Biochemist: Our target is an antibiotic biosynthesis monooxygenase from Bacteria, and the binder is a nanobody. Which surface does it cover, and how do we judge changes to it?

Structural biologist: Mostly a helical face, where greasy side chains sit beside an arginine and a few polar groups, with some loops at the edge. Both the structures and the effect of each change are computed by a model, and nothing here has been measured.

Biochemist: Here are the two sequences, numbered sequentially along each chain rather than by an antibody scheme.
Target: MLTKAVFATLVAREGKEAEVEVFLRSAKTIIEGEPGTRTWYAVKINSREYGIFDTFDDEKGMQTHLHGRVAEALAAQAPELFSEDPIISTYDILANT
Starting nanobody: QVQLVESGGGLVQAGGSLRLSCAASGYTDSIYAMGWFRQAPGKEREGVAAMMLDDGYELYADSVKGRFTISRDKGKNTVYLQMDSLKPEDTATYYCAAIDDADNPFAFSQWGQGTQVTVSS

The two are predicted to dock like this:
């Protein structure tokens, strides 16, 4: 049963859009090895903005993800890739299918 | 170590085409992605196109979509950039780059020397 979600918003620096997209593709592969992260979607919102929506069974899985390899890499590369700090918010899931 | 060697640059008139090649050699088993970047004088280097080598997924900058195509040789670590409908704005030094999973699976860390592309009007 999914109970927790994370939504992250990313704004790429001009000229870094392809690098952000490659980052998100590499992250997919890493997330596939992270069983506590149940679903993971990376989306392109417009030419410069991207989103990540992830779901978890519980707080433990969510916190493991937020302190995992992808989260560390995102934080380490954020000054180079993004014009604004990533906005990361957590939510309780009220309903899903 | 991975070495990347670009070729195929040159001078071409607007509306023309060029095909760039990048050959990777050395320790290529951990190469995760290969791509093309460009840098014009006075500008920051920008990503042009990339391919994820595990599934062949292709990525393009919006400014080159529909005009440029990335491809690779089967069984070789060579990628190509077919550049069609070239514009003077495409004038830049073009670099091949690679993500080596052993270094950092999230960032391009291996770079070629670059090849000049000049598009005249």
């Amino acid at each position: 049963m999914l109970t927790k979600a994370v939504f992250a918003t990313l704004v790429a620096r001009e000229g870094k859009e392809a690098e952000v997209e490659v980052f998100l593709r590499s992250a997919k592969t890493i997330i596939e090895g992270e069983p506590g992260t149940r679903t993971w979607y990376a989306v392109k919102i417009n030419s410069r903005e991207y989103g990540i929506f992830d779901t978890f069974d519980d707080e433990k899985g969510m916190q493991t993800h937020l302190h995992g390899r992808v989260a560390e890499a995102l934080a380490a590369q954020a000054p180079e890739l993004f014009s604004e700090d990533p906005i990361i918010s957590t939510y309780d899931i009220l309903a899903n299918t | 170590q991975v070495q990347l060697v670009e070729s195929g640059g040159g001078l071409v008139q607007a509306g023309g085409s060029l095909r760039l090649s990048c050959a990777a050699s050395g320790y290529t088993d951990s190469i995760y992605a290969m791509g093309w970047f460009r840098q014009a004088p006075g500008k920051e280097r920008e990503g042009v196109a990339a391919m994820m080598l595990d599934d062949g997924y292709e990525l393009y900058a919006d400014s080159v979509k529909g005009r440029f195509t990335i491809s690779r040789d089967k069984g070789k670590n060579t990628v190509y950039l077919q550049m069609d409908s070239l514009k003077p704005e495409d004038t830049a030094t073009y670099y091949c780059a690679a993500i080596d999973d052993a270094d950092n699976p999230f960032a391009f860390s291996q770079w070629g020397q670059g090849t000049q592309v000049t598009v005249s009007s």

Biochemist: The first candidate is M52F/P105V. In CDR2, M52 packs against the target's V22 and R25. In CDR3, P105 makes a backbone hydrogen bond to the target's S26. Does the M52F/P105V variant still hold onto the target as well as before?

Structural biologist: Yes, and even better, by prediction, so both mutations are carried forward. F52 keeps V22 and R25, while V105 keeps the bond to S26 and adds I30. More greasy contact may help, though the two mutations can't be separated.

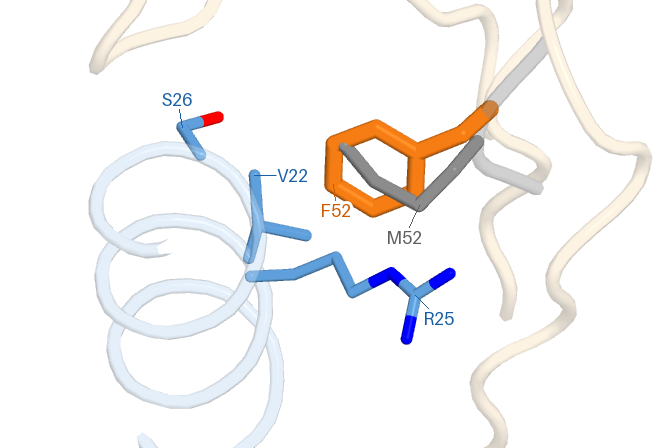
Close-up of M52F, with the old side chain in gray, the new one in orange and target residues V22, R25 and S26 in blue. Only one of the repeated predictions is pictured each time, with dashes for its possible hydrogen bonds; the discussion ignores those that don't recur across predictions.

Biochemist: Next is F52V/A107P/F108Y, all on the binder. F52 lies on V22 and R25, A107 only brushes Q77, and F108 packs on V22. Would the binder bind better or worse?

Structural biologist: Much worse, according to the model, so the best design so far is unchanged. It gives no pose it trusts, so there are no new contacts to read. Valine is smaller than phenylalanine and has no ring, which may matter at 52, but any of the three could be responsible.

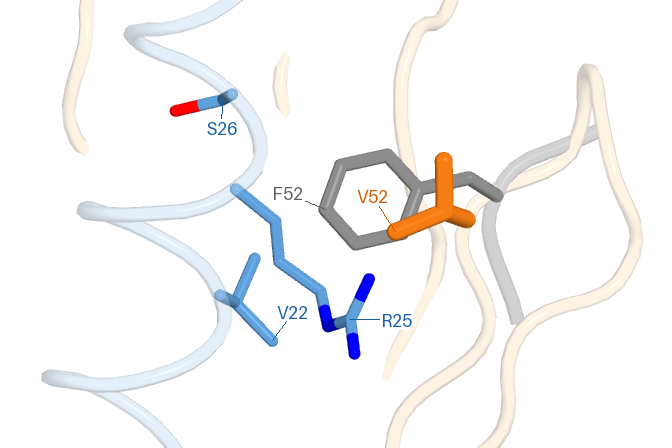
Close-up of F52V beside target residues V22, R25 and S26.

Biochemist: Now A50K/Y57S in CDR2. A50 lightly touches the target's V22, and Y57 packs on its R25. If it isn't too much trouble, could you let me know whether this is likely to hurt the interaction?

Structural biologist: Yes, it likely hurts it badly, and neither mutation is kept. Again the predicted pose is too uncertain to describe. One plausible reason is that A50K puts a positive charge into a region that already contains R25, while serine is too small to replace the tyrosine's contact.

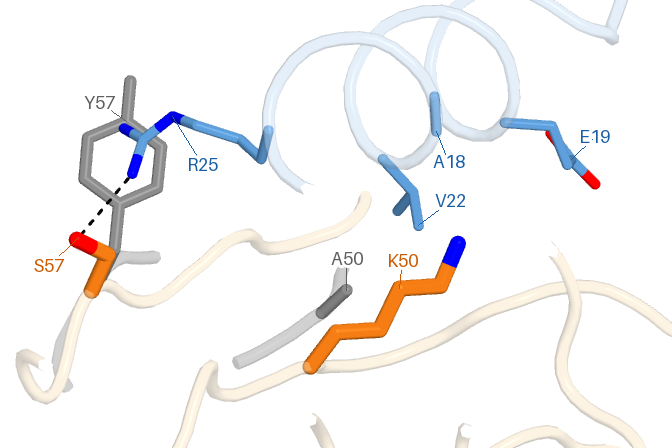
Close-up of A50K and Y57S with target residues A18, E19, V22 and R25.

Biochemist: Take V105N/A107V in CDR3. V105 bonds to S26 through its backbone and packs on I30, while A107 grazes Q77. How does this variant stack up against the running best on binding?

Structural biologist: Far behind it in the prediction, so we stay with V105 and A107. V107 does pack on Q77, and F52 gains S26, but N105 loses both earlier contacts and only grazes Q77. Polar asparagine is probably a poor substitute for a greasy side chain near I30.

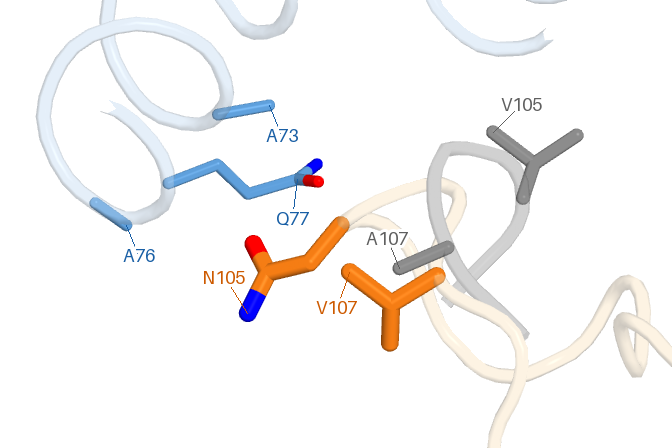
Close-up of V105N and A107V with target residues A73, A76 and Q77, the old binder laid onto the new pose.

Biochemist: Y57E/N104Y/F106L comes next. Y57 packs on R25, N104 barely meets Q77, and F106 covers F23, S26, A27, I30, V70 and A73 on the target. Is binding preserved, improved or reduced?

Structural biologist: Reduced, the model expects, and the best design so far stands. Yet E57 forms a salt bridge with R25, Y104 packs on R69, and L106 keeps most of its greasy contacts while gaining a backbone bond to Q77. V105 loses its bond to S26, but overall the contacts don't explain the drop.

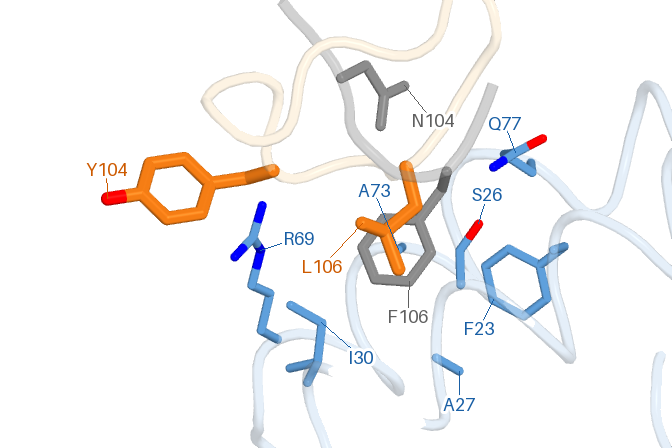
Close-up of F106L and N104Y with target residues F23, S26, A27, I30, R69, A73 and Q77.

Biochemist: Then V105P/F106V. V105 holds S26 and I30, and F106 has that broad greasy patch. I hope you don't mind my asking, but does this reduce how well the binder holds onto the target?

Structural biologist: Yes, the hold is predicted to be reduced, so neither mutation is kept. P105 still packs on I30 but loses the bond to S26. V106 keeps only F23 and S26 from the patch, plus a new backbone bond to Q77. The smaller side chain covering less greasy surface is a likely contributor.

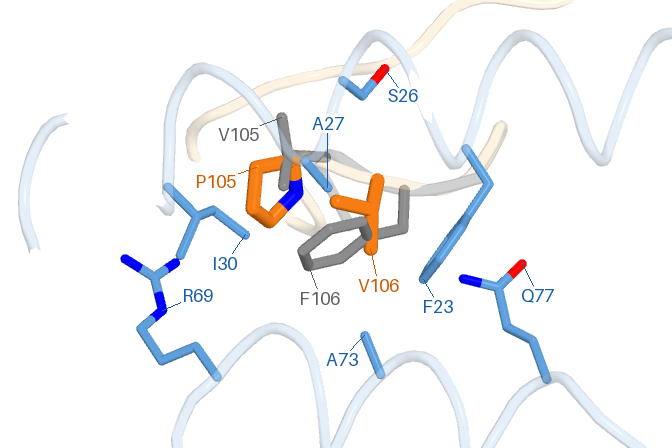
Close-up of F106V and V105P with target residues F23, S26, A27, I30, R69, A73 and Q77.

Biochemist: A four-part candidate: Y32T/Y57K/V105M/F108W. Y32, in CDR1, packs on S26 and hydrogen-bonds to T29. Y57 sits on R25, V105 on S26 and I30, and F108 on V22. Does it still hold onto the target as well as before?

Structural biologist: No, it is expected to hold on less well, and the best design so far remains. T32 makes no steady contact, and M105 moves over to E72, A73 and Q77. W108 still packs on V22, and K57 still packs on R25, where two positive charges may repel each other. With four mutations, the blame can't be assigned.

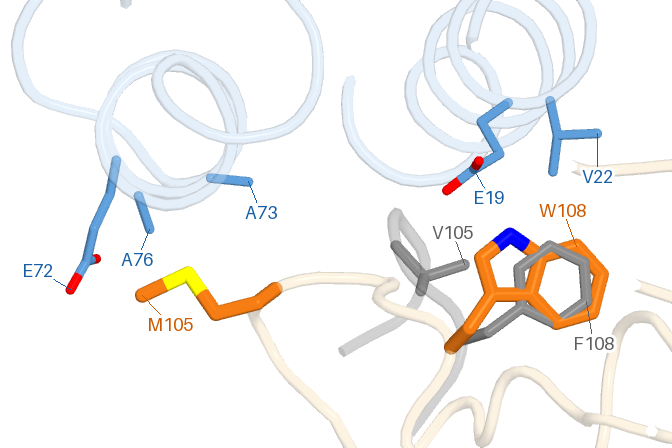
Close-up of V105M and F108W with target residues E19, V22, E72, A73 and A76, the old binder laid onto the new pose.

Biochemist: What about Y32N/V105P? That again touches the Y32 contacts with S26 and T29, and the V105 contacts with S26 and I30. Would the binder bind better or worse?

Structural biologist: Neither; it should be similar, so the design we have is retained. N32 loses its contacts, and P105 keeps the backbone bond to S26 but not I30. Either those lost contacts matter little, or one mutation offsets the other.

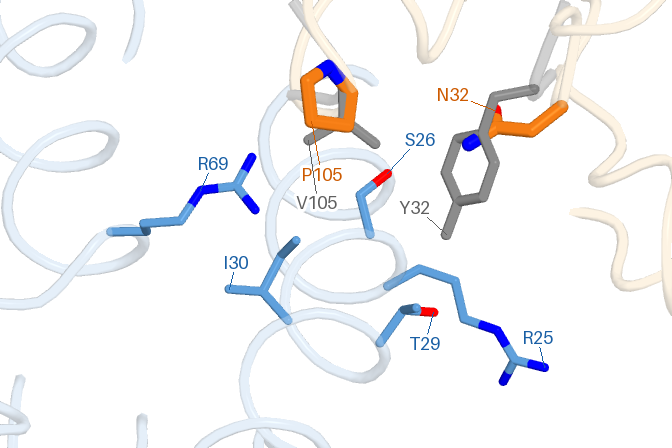
Close-up of V105P and Y32N with target residues R25, S26, T29, I30 and R69.

Biochemist: Now Y32R/F52M/Y57F/N104M. Y32 reaches S26 and T29, F52 packs on V22 and R25, Y57 on R25, and N104 just brushes Q77. Is this likely to hurt the interaction with the target?

Structural biologist: Yes, it likely hurts it a great deal, and all four are dropped. The model settles on no reliable pose, so the new contacts are unknown. Y32R does bring another positive charge towards R25, a possible problem, but nothing isolates it.

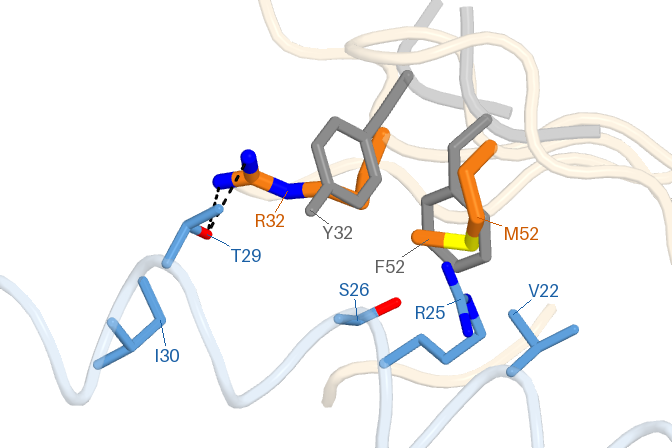
Close-up of Y32R and F52M with target residues V22, R25, S26, T29 and I30.

Biochemist: F52L/D55E/F106L, then. F52 is on V22 and R25, D55 forms a salt bridge with R25, and F106 spans the greasy patch. How does it compare with the running best?

Structural biologist: Well behind it, by prediction, so F52, D55 and F106 stay. L52 keeps R25 but loses V22. L106 holds nearly all its patch and gains a backbone bond to Q77. E55 has the same charge as aspartate but is longer, and it now only skims K28. Losing the salt bridge to R25 is a reasonable suspect.

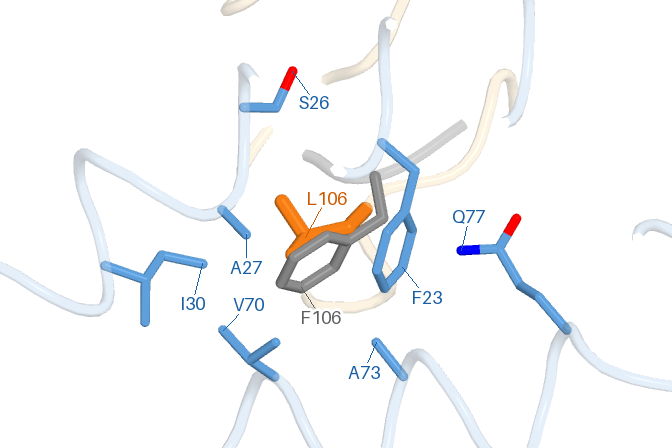
Close-up of F106L with target residues F23, S26, A27, I30, V70, A73 and Q77.

Biochemist: Next, F52Q/Y57W/F108L. F52 and Y57 both pack on R25, F52 also on V22, and F108 on V22. Is binding preserved, improved or reduced?

Structural biologist: Strongly reduced, the model suggests, and the best design so far holds its place. The whole pose shifts. Q52 hydrogen-bonds to R25, W57 still packs there, and L108 has no steady contact. Polar glutamine probably suits the greasy V22 less well than phenylalanine does.

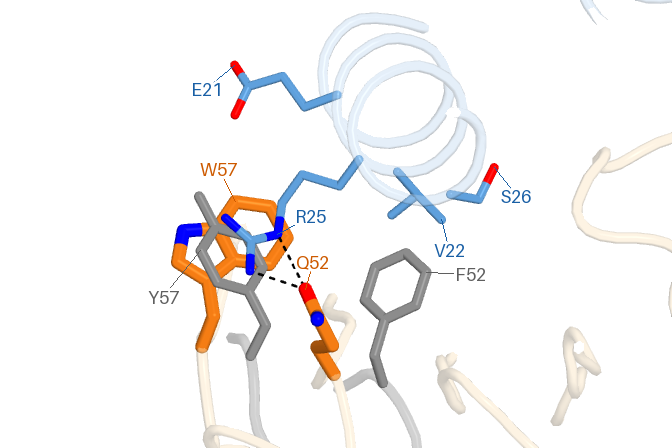
Close-up of F52Q and Y57W with target residues E21, V22, R25 and S26.

Biochemist: Consider A33V/F106L/A107K. A33, in CDR1, has no steady target contact, F106 covers its patch from F23 to A73, and A107 barely reaches Q77. Does this reduce how well the binder holds on?

Structural biologist: No, the hold is predicted to become firmer, and all three mutations are carried forward. V33 now packs on V22, and K107 on Q77. L106 keeps the entire patch and adds a backbone bond to Q77. F52 also gains S26, though V105 loses its bond there. Extra contact around V22 and Q77 may help, but the mutations came together.

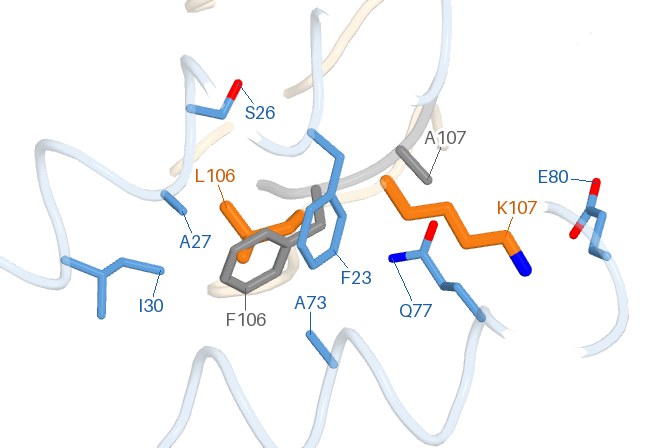
Close-up of F106L and A107K with target residues F23, S26, A27, I30, A73, Q77 and E80.

Biochemist: From that design, Y57F/L106G. Y57 packs on R25, and L106 has the greasy patch and the Q77 bond. Does the variant still hold onto the target as well as before?

Structural biologist: Yes, just as well, according to the model, but with no gain it isn't adopted. F57 still packs on R25. G106 only skims V22, F23 and S26, while V105 moves onto F23, S26 and A73, which may partly make up for the missing side chain.

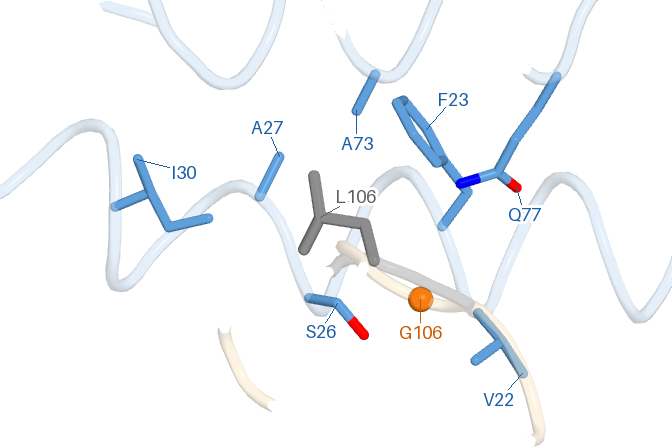
Close-up of L106G with target residues V22, F23, S26, A27, I30, A73 and Q77.

Biochemist: Now Y32S/E58T/D103I/V105P. In the current best, Y32 packs on S26, while E58, D103 and V105 have no steady contact with the target. Would the binder bind better or worse?

Structural biologist: Better, it is predicted, so all four are carried forward. P105 packs on I30, but S32, T58 and I103 make no steady contact. One regained contact hardly accounts for the gain, and the model doesn't show which mutation matters.

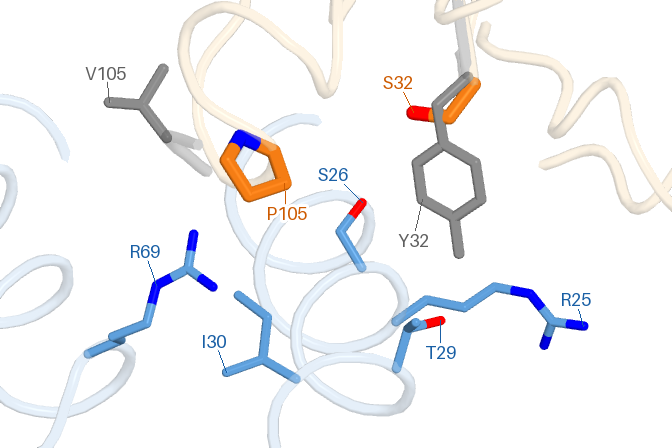
Close-up of V105P and Y32S with target residues R25, S26, T29, I30 and R69.

Biochemist: Then F52I/I99Q. F52 now packs on V22, R25 and S26, and I99, in CDR3, lightly touches V22 and S26. Is it likely to hurt the interaction?

Structural biologist: Yes, it likely hurts it severely, so both residues stay as they were. Q99 keeps the same light touches, whereas I52 retains only R25. That points towards losing the aromatic ring at 52, although I99Q can't be cleared.

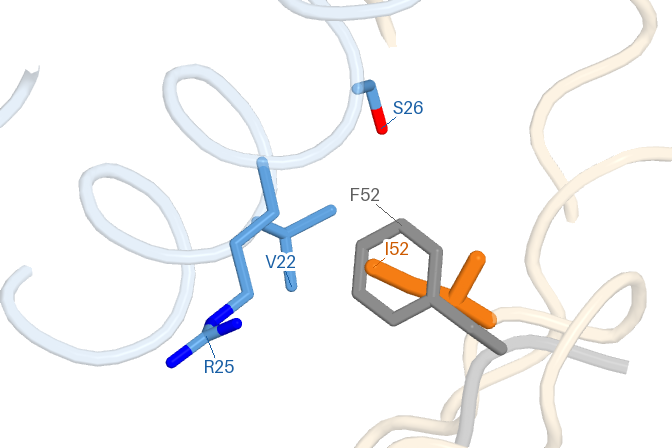
Close-up of F52I with target residues V22, R25 and S26.

Biochemist: What of Y57E/L59Y/L106Q/F108E? Y57 sits on R25, L59 on A18, E21 and V22, L106 on the greasy patch and Q77, and F108 on V22. How does it stack up?

Structural biologist: Far behind the running best in the prediction, which therefore stays. The pose shifts. E57 forms a salt bridge with R25, and Y59 packs on E21, V22 and R25. But Q106 has only a hydrogen bond to E80, and E108 touches nothing steadily. Polar and charged side chains are probably poor replacements for greasy ones at 106 and 108.

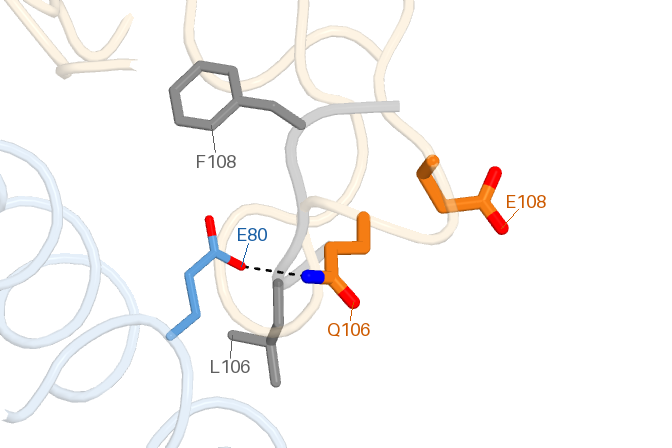
Close-up of L106Q and F108E with target residue E80, the old binder laid onto the new pose.

Biochemist: Next is F52W/D55V/Y57D/I99F. F52 holds V22, R25 and S26, D55 and Y57 both engage R25, and I99 grazes V22 and S26. Is binding preserved, improved or reduced?

Structural biologist: Sharply reduced, by prediction, and none of the four is kept. There is no trustworthy pose to interpret. D55V removes the charge that paired with R25, which may contribute, but the other changes are just as entangled.

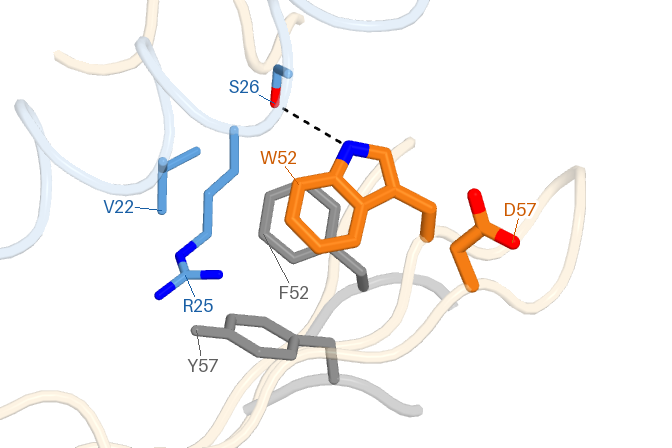
Close-up of F52W and Y57D with target residues V22, R25 and S26.

Biochemist: V33M/F52D/P105F/L106F now. V33 packs on V22, F52 on V22, R25 and S26, P105 on I30, and L106 on its patch with the Q77 bond. Does this reduce the hold?

Structural biologist: Yes, the hold is expected to fall a long way, so the best design so far is untouched. M33 keeps V22, F105 keeps I30 and bonds to S26, and F106 keeps the patch but not Q77. D52 has a salt bridge with R25 but loses V22 and S26. Swapping a greasy ring for a charge is the likeliest fault, though framework contacts with R13, G15 and K16 disappear too.

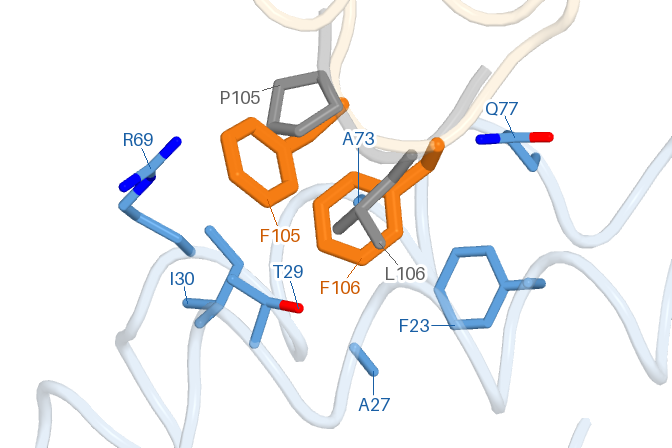
Close-up of L106F and P105F with target residues F23, A27, T29, I30, R69, A73 and Q77.

Biochemist: And V33A/F52W/D55I/Y57W? V33 is on V22, F52 on V22, R25 and S26, D55 in its salt bridge with R25, and Y57 packed on R25. Does it still hold on as well?

Structural biologist: No, it is predicted to hold on far less well, and the best design so far stays. The model offers no dependable pose. Losing D55's charge opposite R25 may again matter, and two bulky tryptophans may not fit, but neither idea is tested alone.

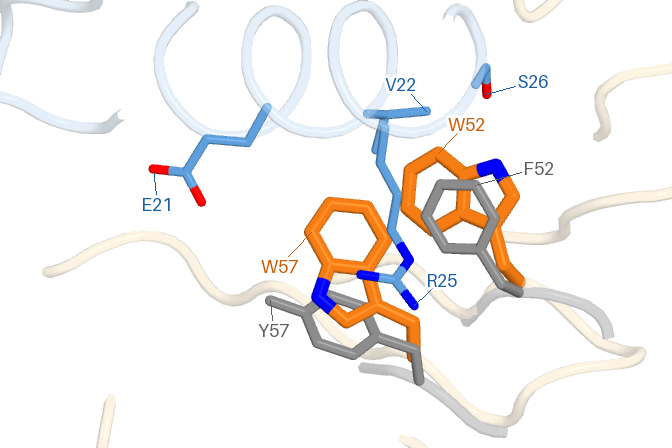
Close-up of Y57W and F52W with target residues E21, V22, R25 and S26, the variant laid onto the earlier design's pose.

Biochemist: So which design finishes on top?

Structural biologist: The Y32S/E58T/D103I/V105P candidate, built on the earlier gains. It is predicted to be far better than the start, with a confident interface. Position 105 is back to its original proline.
Final nanobody: QVQLVESGGGLVQAGGSLRLSCAASGYTDSISVMGWFRQAPGKEREGVAAMFLDDGYTLYADSVKGRFTISRDKGKNTVYLQMDSLKPEDTATYYCAAIDDAINPLKFSQWGQGTQVTVSS

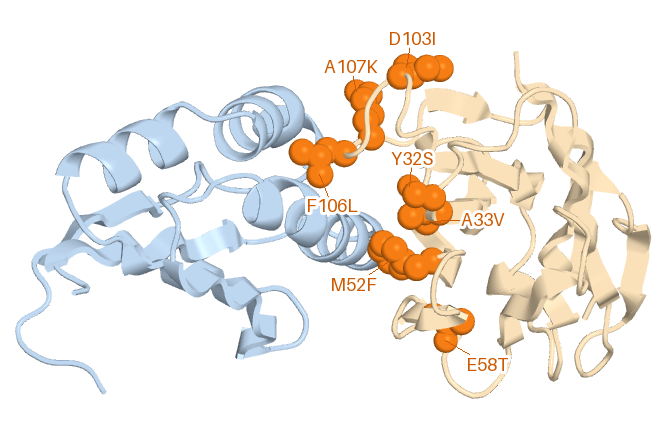
The whole final complex, with the target in pale blue, the binder in pale orange and the side chains that differ from the start as orange spheres.

Biochemist: What does this target want from a binder, then?

Structural biologist: The predictions favor a greasy, aromatic residue at 52, against V22, R25 and S26. Phenylalanine stays there while V, M, L, Q, I, W and D all appear in losing candidates, always with other mutations. They also favor aspartate at 55 to pair with R25, since E, V and I all come with large losses. At 57, keep an aromatic ring on R25: phenylalanine appears in one candidate that holds level, while serine and charged residues appear only in losing ones.

Biochemist: And CDR3 and CDR1?

Structural biologist: Keep phenylalanine at 108, near V22; no replacement there comes through well. Leucine at 106 covers the patch from F23 to A73, but glycine roughly holds level in one pairing, so that position is more forgiving than its contacts suggest. Proline or valine can serve at 105, near I30, and lysine at 107 and valine at 33 belong to the best design. Y32 looks dispensable, as serine is in the final design.

Biochemist: What should we avoid?

Structural biologist: Polar or charged groups against V22 and the greasy patch, extra positive charge near R25, and several changes at once across 52, 55 and 57. A new salt bridge to R25 doesn't rescue a candidate that loses its greasy contacts. The framework contacts with R13, G15 and K16 also seem worth preserving, though no mutation tests them directly. Because most mutations came in groups, these are leanings to test one at a time.